The target was a TPR repeat-containing protein from Archaea: MNMTAIKNTPIKRVARSQDNPNFIKMYHGNLEIMVPRKIFKNGTSEFNDEEMEKFLSIIKSRYPWLSVYALDEIKKGAVEAMKDHIERSKTTPQRARDYMNSGKNQEALRILEEYLVDNEDDADAWYVTAEVLFKLKRQEEGFKAMNYAKSLPKKGH

The starting nanobody, numbered sequentially rather than by an antibody scheme, was: EVQLVESGGGVVQPGGSLRLSCAASGFTFRLYNLYWYRQAAGIERELIASIDHKGNANYVDSVKGRFTISRDNSENTMYLQMNSLRAEDTGLYYCAARHKTRLGIFEGSGKIYWGQGTLVTVSS

Here is the predicted structure of the unmutated complex.
Amino acid sequence: MNMTAIKNTPIKRVARSQDNPNFIKMYHGNLEIMVPRKIFKNGTSEFNDEEMEKFLSIIKSRYPWLSVYALDEIKKGAVEAMKDHIERSKTTPQRARDYMNSGKNQEALRILEEYLVDNEDDADAWYVTAEVLFKLKRQEEGFKAMNYAKSLPKKGH
Amino acid sequence: EVQLVESGGGVVQPGGSLRLSCAASGFTFRLYNLYWYRQAAGIERELIASIDHKGNANYVDSVKGRFTISRDNSENTMYLQMNSLRAEDTGLYYCAARHKTRLGIFEGSGKIYWGQGTLVTVSS
Repeated sequence: MNMTAIKNTPIKRVARSQDNPNFIKMYHGNLEIMVPRKIFKNGTSEFNDEEMEKFLSIIKSRYPWLSVYALDEIKKGAVEAMKDHIERSKTTPQRARDYMNSGKNQEALRILEEYLVDNEDDADAWYVTAEVLFKLKRQEEGFKAMNYAKSLPKKGH
Repeated sequence: EVQLVESGGGVVQPGGSLRLSCAASGFTFRLYNLYWYRQAAGIERELIASIDHKGNANYVDSVKGRFTISRDNSENTMYLQMNSLRAEDTGLYYCAARHKTRLGIFEGSGKIYWGQGTLVTVSS
């Protein structure tokens, strides 16, 4: 236990299966597998081949009864888990850009409206709104959004 | 079509209570700030209470402590509970709604919507 002068409460390990930045969770049947994020190239679901092979070697060592077929399914499951993690980590402006790029401009506008009611100082979100409005041929409204975004203080990411 | 419909007005004795309702349709209710105004004879319409999209309420001094504004986003309805009514509370009560963002970019933003009003009479 760690006792500090500021607090007498014991420091305990926080259970962080969803908050652990180095791993993502997947299942193969009932088997829970903690997939190291380093088996992927930074920010993608594309494998780092050396790290992926180390991971599969660890899995084969830990579960020696798994077939080559099962190991291939685990690889596929790891890719899908990483894709899902990337999607869940997106901000609302990023999600709106995805809708816009898929031609779903009204859906993009809807999620931006809900977001901006509570995030009126997010200049990037207003720029995305302007882009969506220009694609919808709503030029006057697009310029209003763009001009408002310009009036906001710039933010780093 | 945007509609705001007030109800619950009527005749009440001094010291009595009334509950006004404002039923809304035609817009995404939870994204709007909502307002109660009243208009007495010969006087301009005055704001008396507001409730923002997050539920934070504000009141003018003359009704503070006697009136309570509230909203139910699941029923698309705003309320005004009026207690300890006085003769000077007599008037036509209007609800109003305005999109939280005022830029005229989203449908219905940049303007204020009005109901038709409901009459409250406080008389012996």

Every structure and binding outcome described here came from computation, and none from experiment.

The first mutant carried L31R in CDR1. With this replacement included, the nanobody was predicted to fall far short of the baseline, at this point the starting design. Its L31 had rested against E113, E114 and V117 on a target helix, whereas the mutant could not be placed on the target with confidence. Two neighbouring glutamates might seem to invite an arginine, but the result suggested that leucine's nonpolar fit against the valine and the glutamates' carbon stems mattered more than charge.

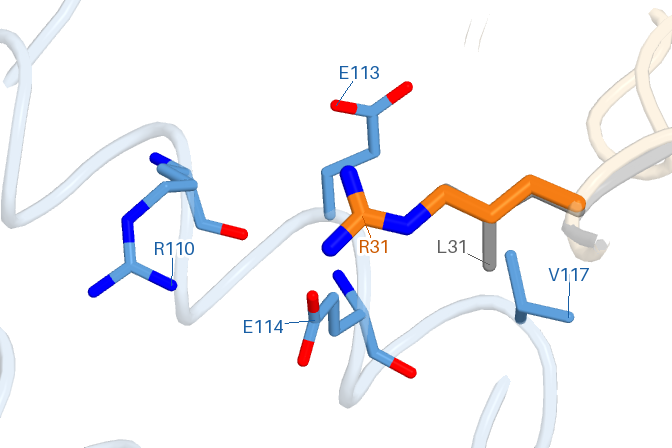
L31R laid onto the baseline pose, with the old side chain in gray, the new one in orange, and target residues R110, E113, E114 and V117 in blue. Each close-up shows one of several predicted models, with close polar atoms joined by dashes; the description keeps to bonds found in a majority of the models.

For F106H, in CDR3, predicted binding was far lower. The phenylalanine had lain against L109, E113, L116, W126 and T129 of the target, a largely hydrophobic helical patch, and no reliable complex emerged with histidine. Histidine kept a flat ring, but probably one too small and polar for these surroundings.

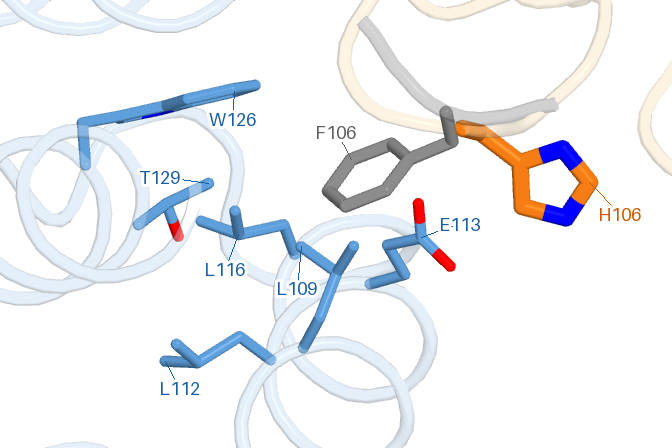
F106H with target residues L109, L112, E113, L116, W126 and T129.

According to the prediction, the I105H mutant bound far worse than the baseline. This CDR3 isoleucine had packed against the target's W126, K144 and A145 and formed a backbone hydrogen bond with R138, in a target loop. Histidine left the binding mode uncertain, perhaps because a polar ring could not stand in for a branched hydrocarbon beside the tryptophan.

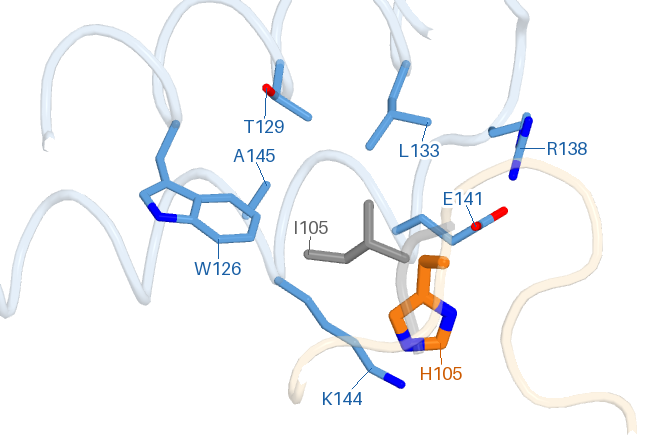
I105H with target residues including W126, R138, K144 and A145.

Once the binder acquired T101Y, also in CDR3, the complex was expected to be far less stable. Threonine had touched target residues V117 and E120, while the tyrosine mutant found no convincing fit. Its long, rigid ring may have needed more room than the site offered.

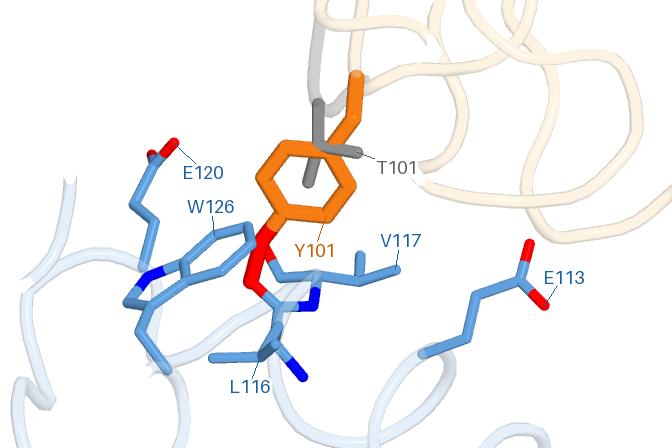
T101Y with target residues E113, L116, V117, E120 and W126.

With G104P in CDR3, the nanobody was predicted to outbind the baseline. Glycine had only grazed the target's E141 and K144, whereas proline packed against K144. Proline also restricts the backbone, and may have held the loop nearer its bound shape. The gain came even though binder T101 drew away from target V117 and E120, and binder F106 from target L116. G104P became part of the baseline.

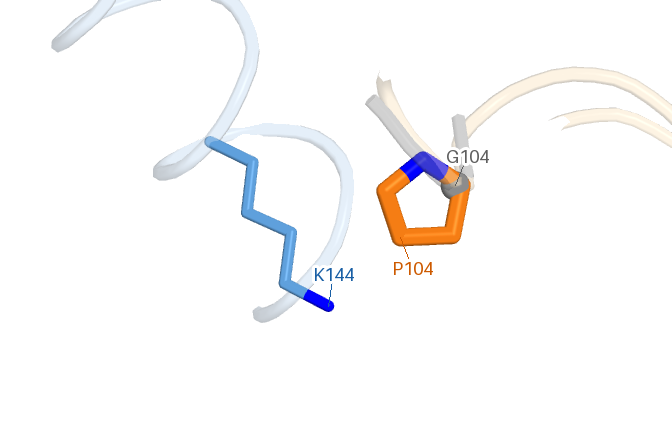
G104P beside target residue K144.

For K100H, computed binding was much lower than for the new baseline. The CDR3 lysine had lain across target V117 and formed a salt bridge with E120, and the mutant had no dependable bound arrangement. Histidine, shorter and mostly uncharged, offered neither the flexible stem nor the charged tip of lysine, although this mutant alone could not show which difference mattered.

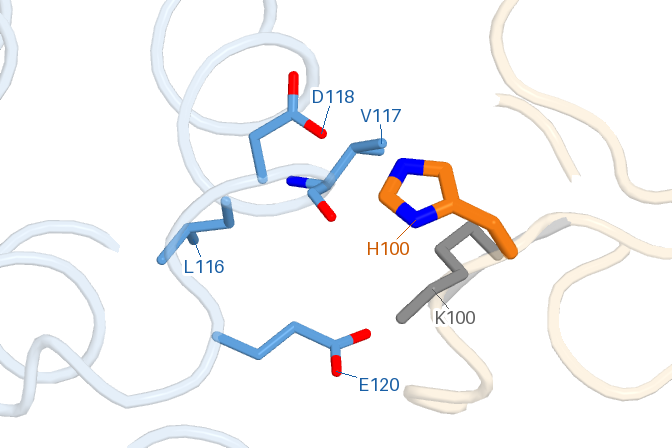
K100H laid onto the baseline pose, with target residues L116, V117, D118 and E120.

The K54T mutant, altered in CDR2, bound far worse than the baseline according to the prediction. K54 had formed a salt bridge with target D118 in the starting design, but scarcely reached it in the current baseline. With threonine, no trustworthy complex was obtained, a larger effect than so faint a contact could explain.

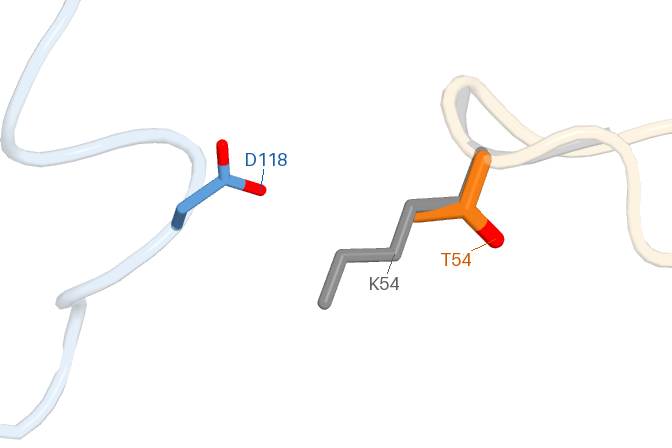
K54T laid onto the baseline pose, near target residue D118.

When the binder took on K54L, the modelled complex was much less stable. Leucine replaced the same marginal contact with target D118, and again the nanobody had no clear placement. Since a small polar residue and a hydrophobic one had both fared badly, lysine's charge may have helped at a distance, by attraction to this acidic stretch of the target.

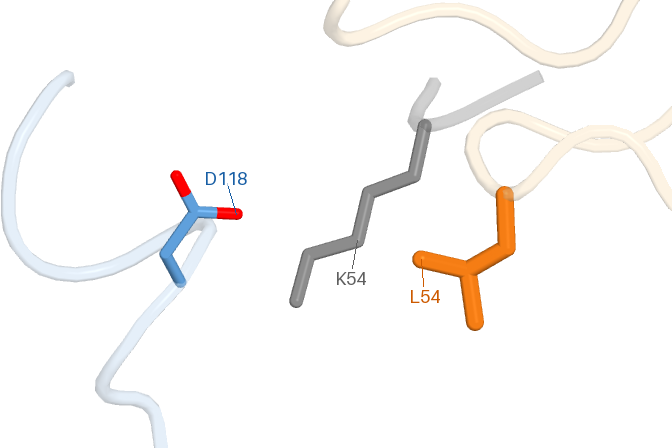
K54L near target residue D118.

With I105H included, this time alongside G104P, the nanobody was predicted to underperform the baseline by a wide margin. Isoleucine had still held its contacts with target W126, K144 and A145 and its backbone hydrogen bond with R138, and histidine once more gave no credible pose. The adjacent proline apparently made the position no more tolerant of a polar ring.

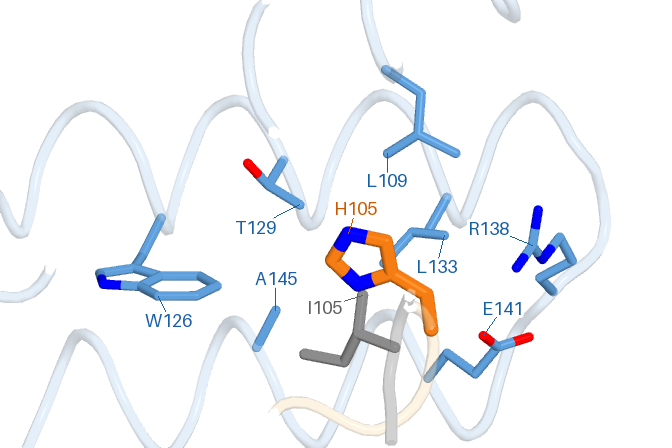
I105H with target residues including L109, W126, L133, R138 and A145.

For T101L, predicted binding was higher. Threonine by now only brushed the target's V117 and W126, whereas leucine packed against L116, V117, E120 and W126. Taken with T101Y, this suggested a site that rewarded added hydrophobic surface if it came in an adaptable, aliphatic form. Contacts also shifted along the loop: binder L103 met target K144 as binder P104 left it, binder I105 exchanged target A145 for L133 and E141, and binder F106 lost target T129. T101L joined G104P in the baseline.

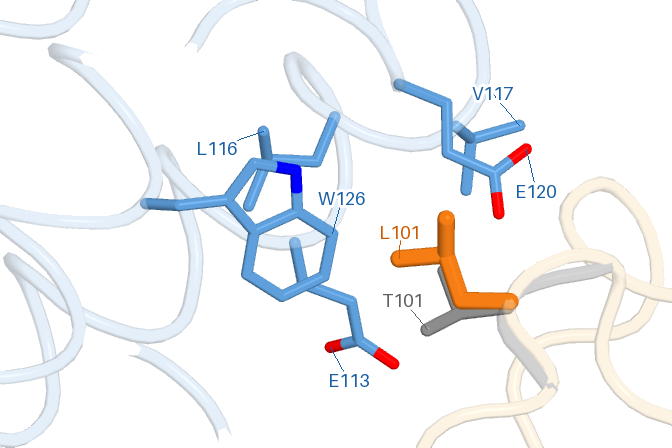
T101L with target residues E113, L116, V117, E120 and W126.

The prediction had the I105R mutant binding far worse than this baseline. Isoleucine had been lodged against target W126, L133, E141 and K144, with the backbone hydrogen bond to R138 intact, and arginine yielded no well-defined complex. It might in principle have paired with E141, but a long cation probably sat poorly against the target's hydrophobic residues and near its positive R138 and K144.

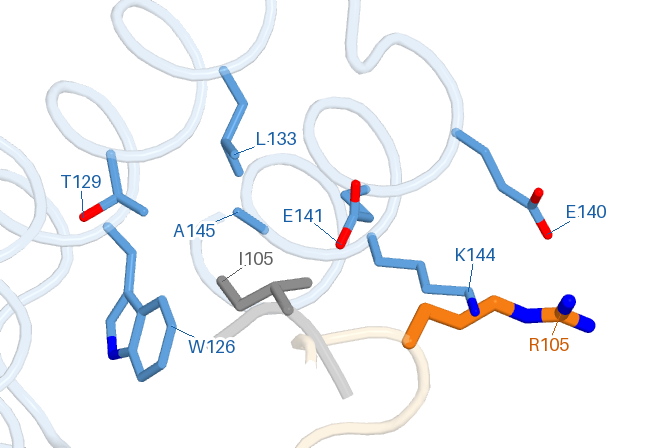
I105R laid onto the baseline pose, with target residues including W126, L133, E141 and K144.

After the binder acquired I105V, the complex was computed to be more stable. Valine, one carbon smaller, gave up target K144 but retained W126, L133, E141 and the backbone hydrogen bond with R138. Next door, binder F106 regained its contact with target T129. Trimming the side chain while keeping it branched and nonpolar may have let the two neighbours settle more comfortably. I105V was carried forward into the baseline.

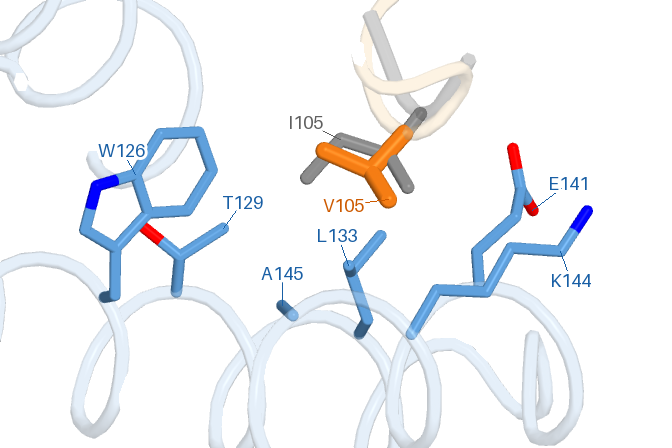
I105V with target residues W126, T129, L133, E141, K144 and A145.

Carrying F106R, the nanobody was expected to bind far more weakly than the baseline. The phenylalanine ring had been in contact with target L109, E113, L116, W126 and T129, and the arginine mutant could not be positioned reliably. As with histidine, the likely cause was the loss of a broad nonpolar face, which a possible attraction to E113 did not repay.

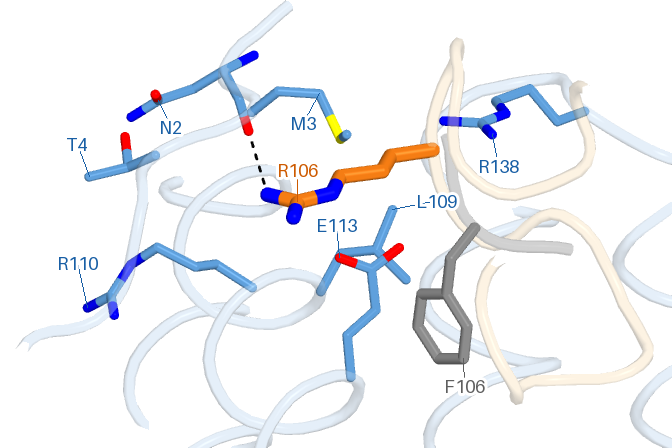
F106R with target residues including L109, R110, E113 and R138.

For H99K, in CDR3, modelled binding was far lower. Histidine's hydrogen bond with target E113 became a salt bridge, and binder R30 gained a hydrogen bond to the backbone of target E114, while binder L101 lost its packing against target W126. These contacts did not readily explain so large a drop. The lost packing and the cost of stripping water from a charged lysine may have outweighed the new polar interactions.

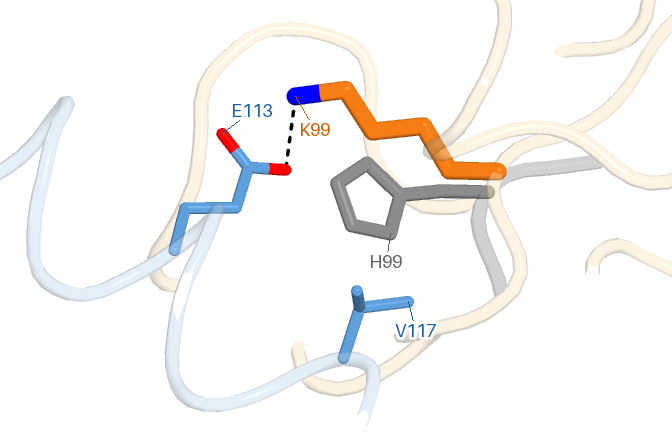
H99K with target residues E113 and V117.

According to the prediction, the K100V mutant bound about as well as the baseline. Valine preserved the contact with target V117 and gave up the salt bridge with E120, which therefore appeared dispensable. The earlier result for K100H more plausibly reflected the shape or polarity of the ring than the missing charge. The baseline kept K100.

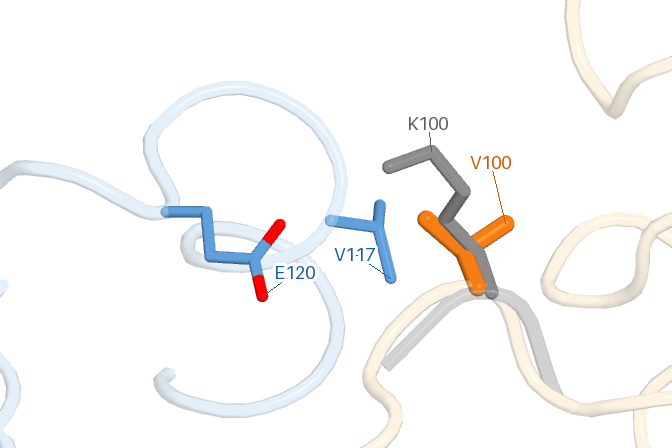
K100V with target residues V117 and E120.

The best design overall was G104P+T101L+I105V. It was predicted to bind far better than the starting nanobody, with an interface modelled at moderate confidence. Its sequence was: EVQLVESGGGVVQPGGSLRLSCAASGFTFRLYNLYWYRQAAGIERELIASIDHKGNANYVDSVKGRFTISRDNSENTMYLQMNSLRAEDTGLYYCAARHKLRLPVFEGSGKIYWGQGTLVTVSS

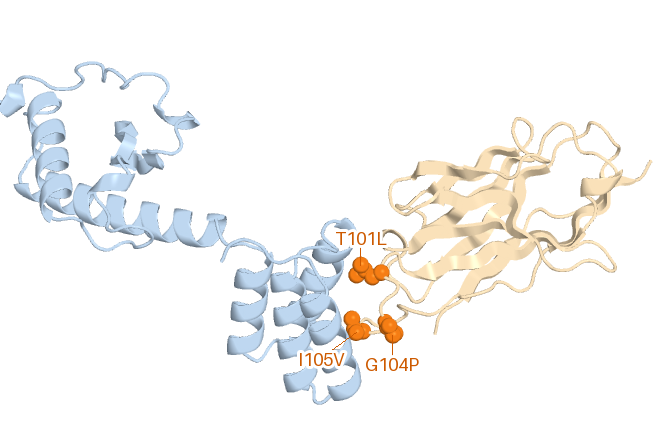
The whole final complex, with the target in pale blue, the nanobody in pale orange and the side chains of G104P+T101L+I105V as orange spheres.

Against this target, the predictions favored a CDR3 that gathered well-fitted nonpolar side chains around the target's W126. On the binder, that meant leucine at 101, a small branched valine at 105 and phenylalanine at 106, supported by proline at 104. Binder L103, never varied, extended this patch to target K144 and Y148. Along the target's acidic helix, the preferred binder residues were leucine at 31, a hydrogen-bonding histidine at 99, and either lysine or valine at 100 to cover target V117. Lysine was also preferred at binder position 54 despite its slight contact, and the binder's unvaried R30 and H53 made polar links to target E114 and D118, respectively.

The predictions disfavored histidine or arginine at binder positions 105 and 106, tyrosine at 101, histidine at 100, and the uncharged threonine or leucine at 54. They also disfavored new positive charges at 31 and 99, even with target glutamates close by. On this surface they rewarded hydrophobic packing of a suitable size and shape over additional charge pairing.